Q: A lone tryptophan sits among the strands and loops of this site, on a mannosyl-glycoprotein endo-beta-N-acetylglucosamidase-like domain-containing protein from a prokaryotic dsDNA virus.

The target is: MNYAQILNEAHEAGMVAGSAKVPAPMVVTERANPVDDSSEVKNQWVVPSGVCGFAYVITNEHGNGKFVKYLKSIGEGRKYYYGGHYAKYVREFGQSYEQKMAYADAYAQVLQNYGIKAYSDGRLD

The starting 64-residue minibinder is: NRREEERARRELLALRFRLAAMPASEDGVDPAEHQAVIDRVMKVGAQLIIVIGQPVTVNIWFPN

Computed backbone of the complex, before any changes:
């Protein structure tokens, strides 16, 4: 099993999925009466960047197993506080939580396709 | 996630009423408190977006 090739495939799948993700915008409305939806809209604008956050892929492979040893050999594989090891901390896609999670989901799916125990997780800022 | 959606929507509604009540406060509107409520509206709105996977409209108000 060629872990370098698998991680490259996971990264490419992550880039496709993250690039295709369109963050859901937040529409901010200021009304004349903030509790009356029939009142006049004074201002309205769109926050197009989407929500900010962090995402990562966690592996549940054993810490002494081949995959985690490989991760450590390339400077990854740090223990995750809640168990398992980091396979990928998503640095791509700036601050966009939605795009980062799409990347992490696709990345984790490729690992799973190769029989590597992994899942995506994240945190809103 | 239906329970999380309902909680977020209830909190957004409560925050709208809190904003509407600020001008009536005995001491007037504290800019720091107002900004904190705005920040909470934005954060809860973001949580709702993630739960329902769709755009969300939030309502705010600015005192004079």
């Amino acid at each position: 099993m060629n872990y370098a090739q698998i991680l490259n495939e996971a990264h490419e799948a992550g880039m496709v999925a993250g690039s295709a993700k369109v963050p859901a915008p937040m529409v901010v409305t200021e009304r004349a009466n903030p509790v009356d939806d029939s009142s006049e809209v004074k201002n309205q604008w769109v926050v197009p960047s989407g929500v900010c956050g962090f995402a990562y892929v966690i592996t549940n492979e054993h810490g002494n197993g081949k995959f985690v040893k490989y991760l450590k050999s390339i400077g990854e594989g740090r223990k995750y506080y809640y168990g398992g090891h980091y396979a990928k901390y998503v640095r791509e896609f700036g601050q966009s939580y939605e795009q980062k999670m799409a990347y992490a989901d696709a990345y984790a799916q490729v690992l799973q396709n190769y029989g590597i125990k992994a899942y995506s997780d994240g945190r809103l800022d | 996630n239906r329970r999380e959606e309902e909680r977020a929507r209830r909190e957004l509604l409560a925050l709208r009423f809190r904003l509407a009540a600020m001008p009536a406060s005995e001491d007037g509107v504290d800019p720091a408190e107002h900004q904190a409520v705005i920040d909470r509206v934005m954060k809860v709105g973001a949580q709702l977006i993630i739960v329902i996977g769709q755009p969300v409209t939030v309502n705010i108000w600015f005192p004079n």

How do they meet?

A: All structures and binding outcomes here are computed, not measured. The binder's strand pairs with target Val27 and Thr29, bringing binder Ile60 and Phe62 against that tryptophan, Trp45. Its first helix meets the target loop around Pro34, and its second covers a largely hydrophobic patch around target Met26 and Val51.

Q: What does Phe17→Arg/Pro23→Lys/Gln54→Glu/Val58→Leu in the binder do to binding?

A: The predicted effect is positive, making this variant the current lead. In the first helix, Arg17 mostly gives up phenylalanine's contact with target Val35, while Lys23 begins to brush that loop. Loop residue 54 stays peripheral. Leu58 keeps the strand pairing but leaves target Met26. Elsewhere, binder Leu19 reaches target Pro34 and binder Asn59 bonds to target Arg31, though binder Val56 loses its backbone bonds. No single change can take the credit.

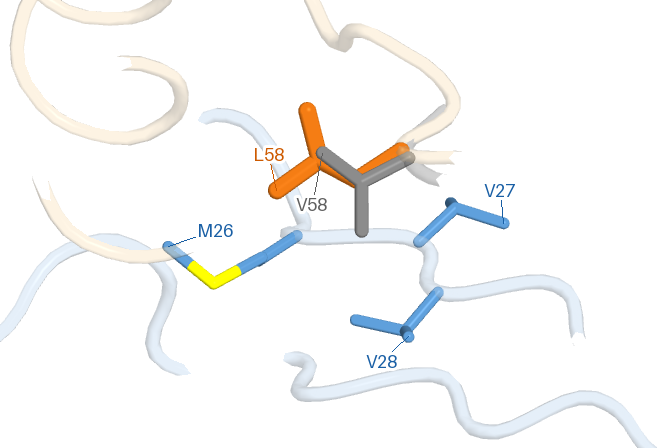
Val58→Leu near target Met26, Val27 and Val28, with the old side chain gray, the new one orange and target residues blue. Only one of the repeated predictions is pictured each time, with dashes for its possible hydrogen bonds; the discussion ignores those that don't recur across predictions.

Q: Hypothetically, would Lys23→Glu make binding worse or better?

A: Worse, by prediction. Lysine grazes target Ala32, Asn33 and Pro34, and glutamate only Ala32. A negative charge may suit this aspartate-bearing loop poorly.

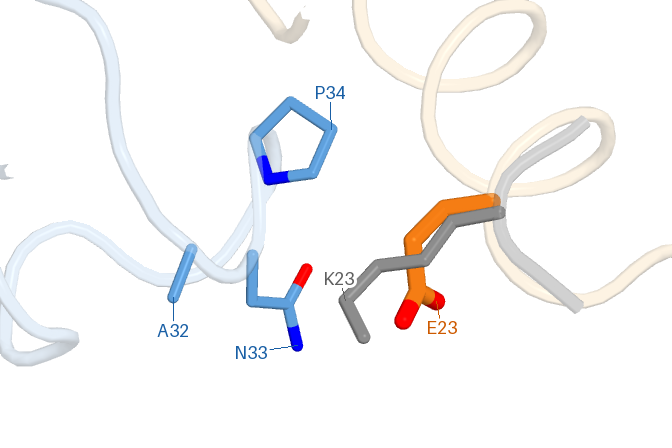
Lys23→Glu beside target Ala32, Asn33 and Pro34.

Q: Should I worry about Val56→Ile?

A: Yes, binding is predicted to worsen. Either loop residue only skims target Pro25 and Val27, so the contacts don't explain it.

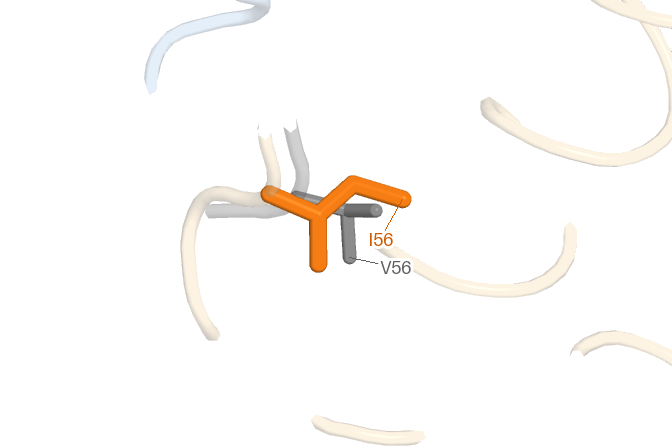
Val56→Ile, with no target residue near enough to draw.

Q: What's the effect of Arg17→Val/Ala20→Tyr/Ala46→Leu/Ile50→Val?

A: Strongly negative in the prediction, with no reliable placement of the binder. In the current lead, Ala20 and Ala46 rest on target Val35 and Val51 respectively, and Ile50 spans target Val51, Tyr97, Glu98 and Leu124. Enlarging the alanines may crowd both helices while shortening Ile50 removes packing, but these effects can't be separated.

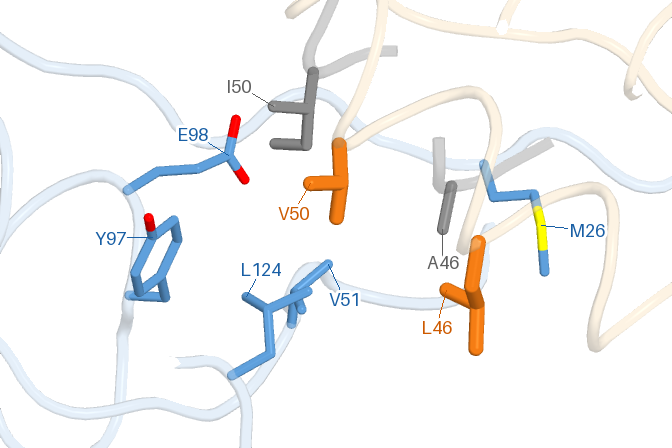
Ile50→Val and Ala46→Leu among target Met26, Val51, Tyr97, Glu98 and Leu124.

Q: Would Gly53→Val make the binder worse or better?

A: Much worse, as modelled. Both residues lightly touch target Ala24. Binder Pro55 loses its packing there, although binder Val56 regains a backbone bond. The loop may need a conformation that glycine adopts more easily than a branched residue.

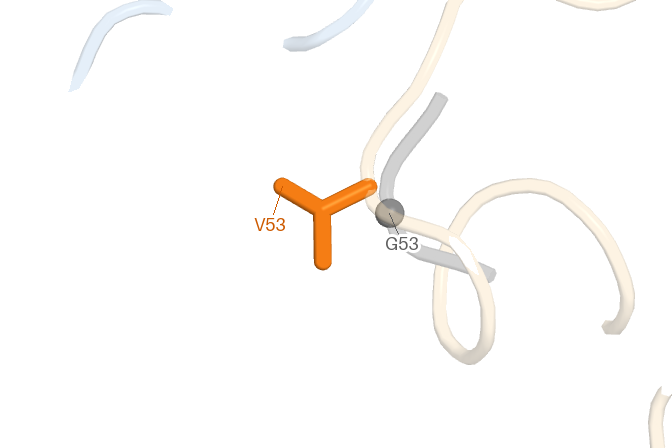
Gly53→Val, with no target residue close enough to show.

Q: Is Arg16→Lys/Ile49→Val/Gly53→Thr/Leu58→Ile cause for concern?

A: Yes, predicted binding falls sharply. Lys16 rests on target Pro34 but lacks arginine's hydrogen bond there and its salt bridge to target Asp37. Val49 adds contact with target Ala24, and Ile58 trades target Val28 for Met26. Thr53 again replaces the glycine, and binder Pro55 again leaves target Ala24. Any of these could contribute.

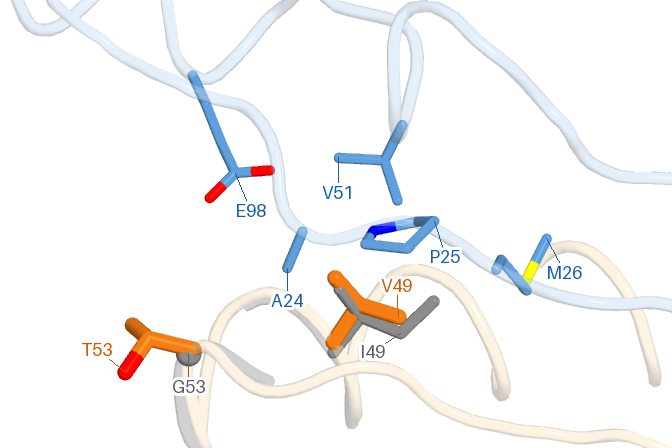
Ile49→Val and Gly53→Thr near target Ala24, Met26 and Val51.

Q: How does Ile49→Ser affect binding?

A: Very negatively, the prediction says, and no dependable bound arrangement emerges. Ile49, in the second helix, lies against target Met26 and Val51. A small polar serine probably can't cover those greasy side chains.

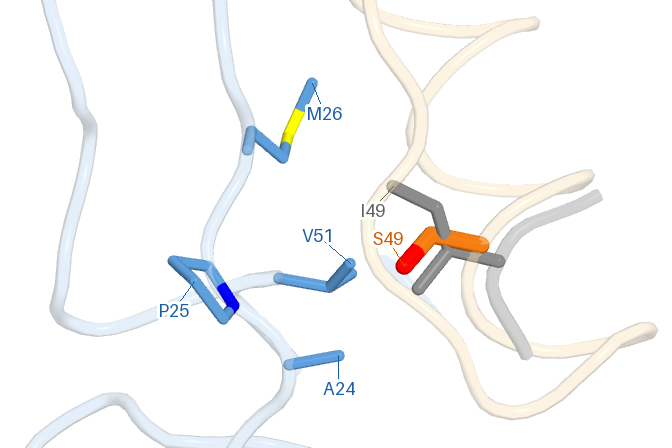
Ile49→Ser beside target Ala24, Pro25, Met26 and Val51.

Q: Suppose the changes are Lys23→Arg/Asn59→Phe/Ile60→Leu/Phe62→His. Worse or better?

A: Worse, as computed. Arg23 gains a hydrogen bond to target Ala32, and His62 bonds to target Glu30. However, His62 loses the packing on target Trp45, Phe59 swaps the bond to target Arg31 for contact with Thr29, and Leu60 leaves target Glu30. The new polar contacts apparently don't repay the losses.

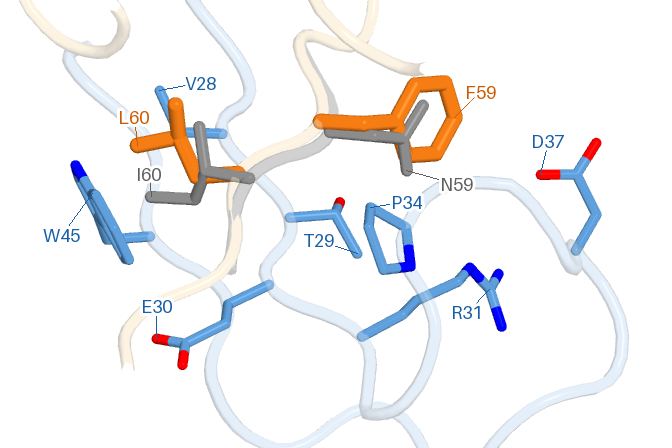
Ile60→Leu and Asn59→Phe near target Val28, Thr29, Glu30, Arg31 and Trp45.

Q: Should I be uneasy about Ala46→Phe/Ile49→Tyr/Ile60→Asn/Trp61→Tyr?

A: Yes, expected binding is far worse, and the binder can't be placed with confidence. Bulky rings replace the residues facing target Val51, a polar asparagine replaces the isoleucine against target Val28 and Trp45, and the ring on target Pro34 shrinks. Which matters most is unclear.

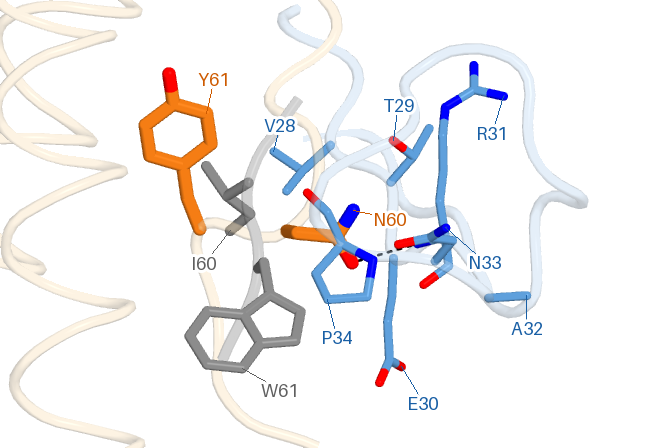
Ile60→Asn and Trp61→Tyr along target Val28 through Pro34.

Q: What's the effect of Pro55→Gln?

A: Neutral, by prediction, so proline stays. This loop position shifts from target Ala24 and Pro25 to Pro25 and Val27, plausibly an even trade.

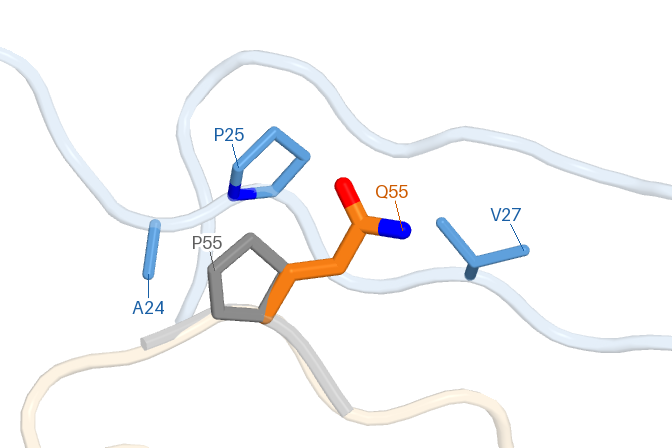
Pro55→Gln beside target Ala24, Pro25 and Val27.

Q: Would Gln47→Met hurt or help?

A: Neither, as modelled, and it isn't kept. Both side chains reach from the second helix to target Leu124, so extra hydrophobicity seems to add little.

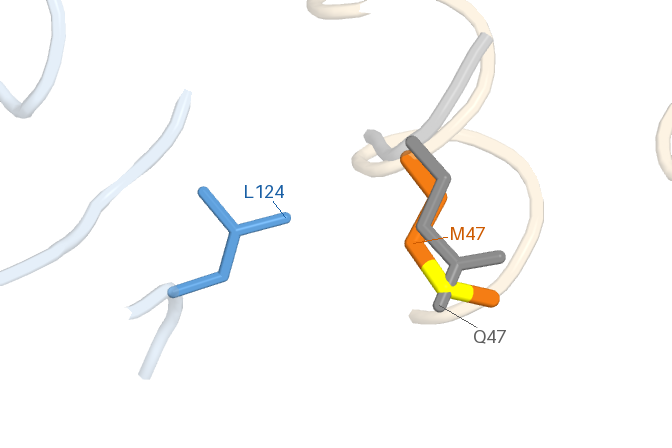
Gln47→Met next to target Leu124.

Q: Need I worry about Ile60→Val?

A: No, it is expected to enhance binding, and this becomes the current lead. Valine keeps the backbone bonds to target Thr29 and Arg31 and the packing on Val28 and Glu30, but no longer reaches target Trp45. Valine suits strands and may fit more easily, though the contacts alone don't explain the gain.

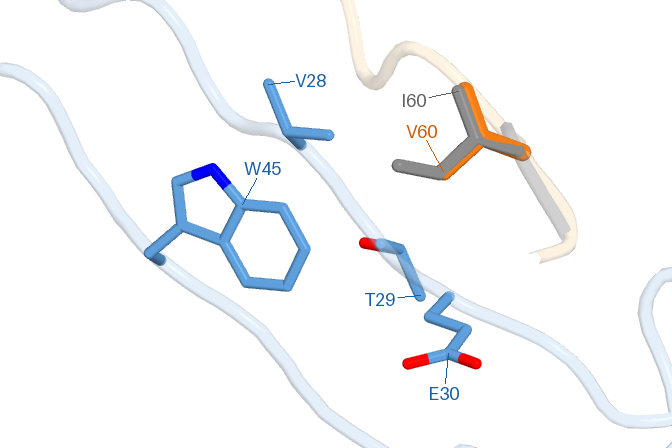
Ile60→Val near target Val28, Thr29, Glu30 and Trp45.

Q: What effect does Arg16→Trp have?

A: A positive one in the prediction, so it joins the current lead. Arginine's salt bridge to target Asp37, hydrogen bond to Pro34 and contact with Val35 give way to tryptophan lying on Pro34. Binder Ala20 also reaches that proline, and binder Lys23 bonds to the backbone of target Ala32. Aromatic rings stack well on proline, which may seat the helix better.

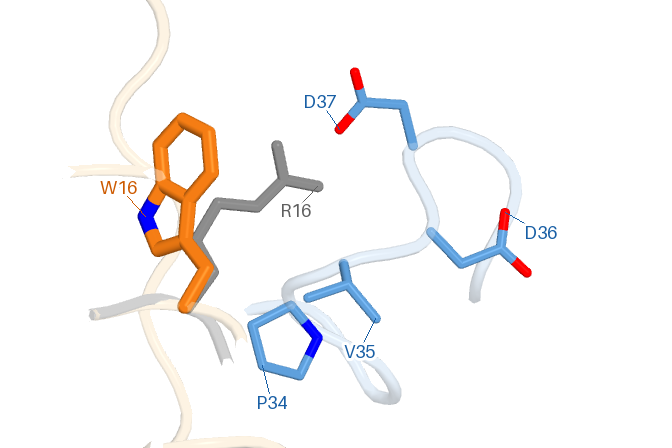
Arg16→Trp beside target Pro34, Val35, Asp36 and Asp37.

Q: Would Ala46→Met/Ile49→Arg/Ile50→Asp/Phe62→Met be worse or better?

A: Far worse, as computed. Arg49 forms a salt bridge with target Glu98 and Asp50 with target Lys21, but each also sits near a like charge, and both abandon target Val51. Met46 touches more of the patch, while Met62 loses target Trp45. Charges seem a poor substitute for hydrophobic packing here, though no change is isolated.

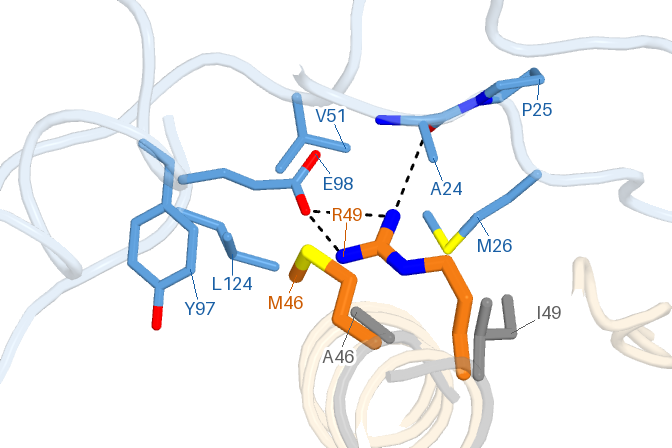
Ile49→Arg and Ala46→Met near target Ala24, Met26, Val51 and Glu98, with the old binder laid onto the new pose.

Q: Should Lys23→Ala/Glu54→Arg/Val60→Ile/Phe62→Arg worry me?

A: No, it seems to leave predicted binding alone, and the current lead stands. Ala23 loses the bond to target Ala32, and Arg54 stays peripheral. Ile60 regains target Trp45, while Arg62 keeps phenylalanine's packing partners and adds a salt bridge to target Glu30. Gains and losses may cancel.

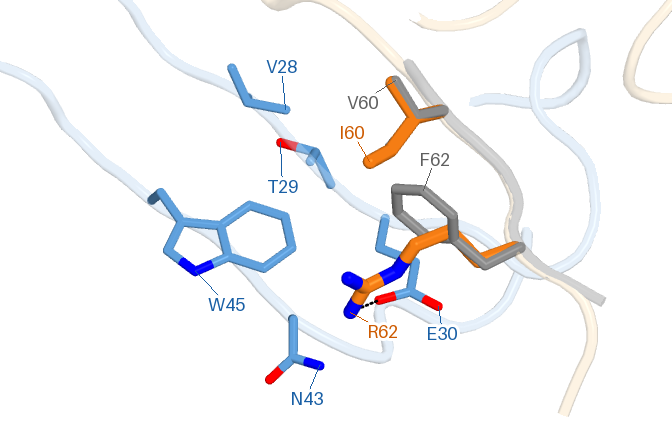
Val60→Ile and Phe62→Arg near target Val28, Glu30 and Trp45.

Q: What does Ala46→Phe do?

A: Its predicted effect is strongly negative. Alanine touches only target Val51, whereas the ring also reaches Met26, Val47 and Gly50. Yet binder Ile49 loses target Val51 and binder Leu58 loses target Val28, suggesting that the ring wedges existing contacts apart.

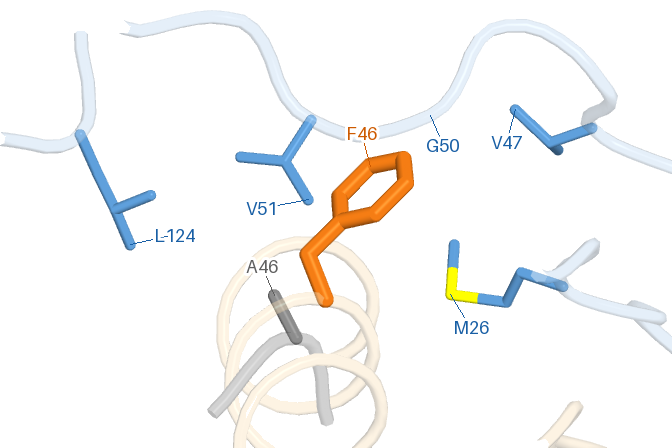
Ala46→Phe among target Met26, Val47, Gly50 and Val51.

Q: Hypothetically, is Ile49→Val worse or better?

A: Much worse, by prediction. Valine still touches target Met26 and Val51 and adds Ala24, but binder Leu58 comes off target Val28. The shorter side chain may make the binder settle differently.

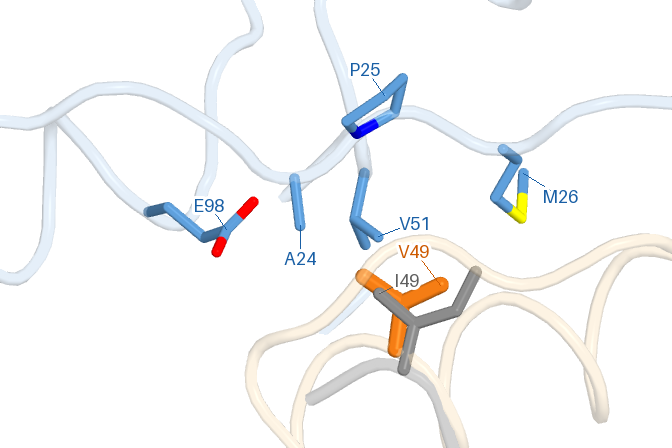
Ile49→Val beside target Ala24, Met26 and Val51.

Q: Which design comes out best?

A: The one carrying Arg16→Trp/Phe17→Arg/Pro23→Lys/Gln54→Glu/Val58→Leu/Ile60→Val. It is predicted to bind far better than the start, with a confidently modelled interface.

Its sequence is: NRREEERARRELLALWRRLAAMKASEDGVDPAEHQAVIDRVMKVGAQLIIVIGEPVTLNVWFPN

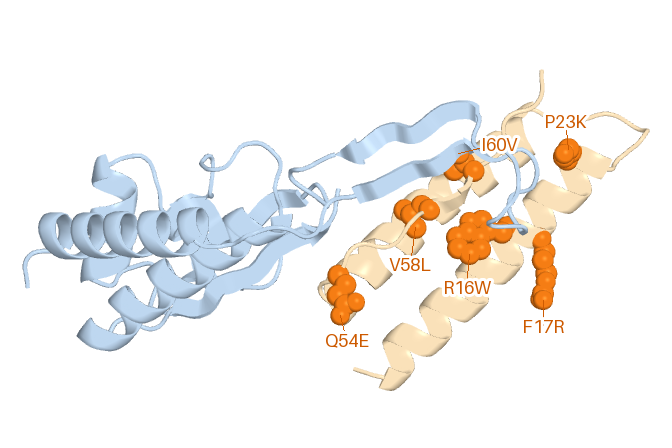
The final complex, with the target pale blue, the binder pale orange and side chains that differ from the start as orange spheres.

Q: What does this target want from a binder?

A: The predictions favor closely fitted hydrophobic residues over the target's Met26 and Val51 patch: a small alanine at binder position 46, isoleucine at 49, and probably isoleucine at 50, which changes only alongside others. They favor tryptophan at 16 against target Pro34, and a strand paired with target Val27, Thr29 and Arg31, with compact valine at 60. A side chain at 62 that reaches target Trp45 may also help, while binder positions 47 and 55 tolerate the alternatives tried.

They argue for keeping binder Gly53 and Val56, and for avoiding glutamate at 23, bulk at 46, and shorter or polar residues at 49.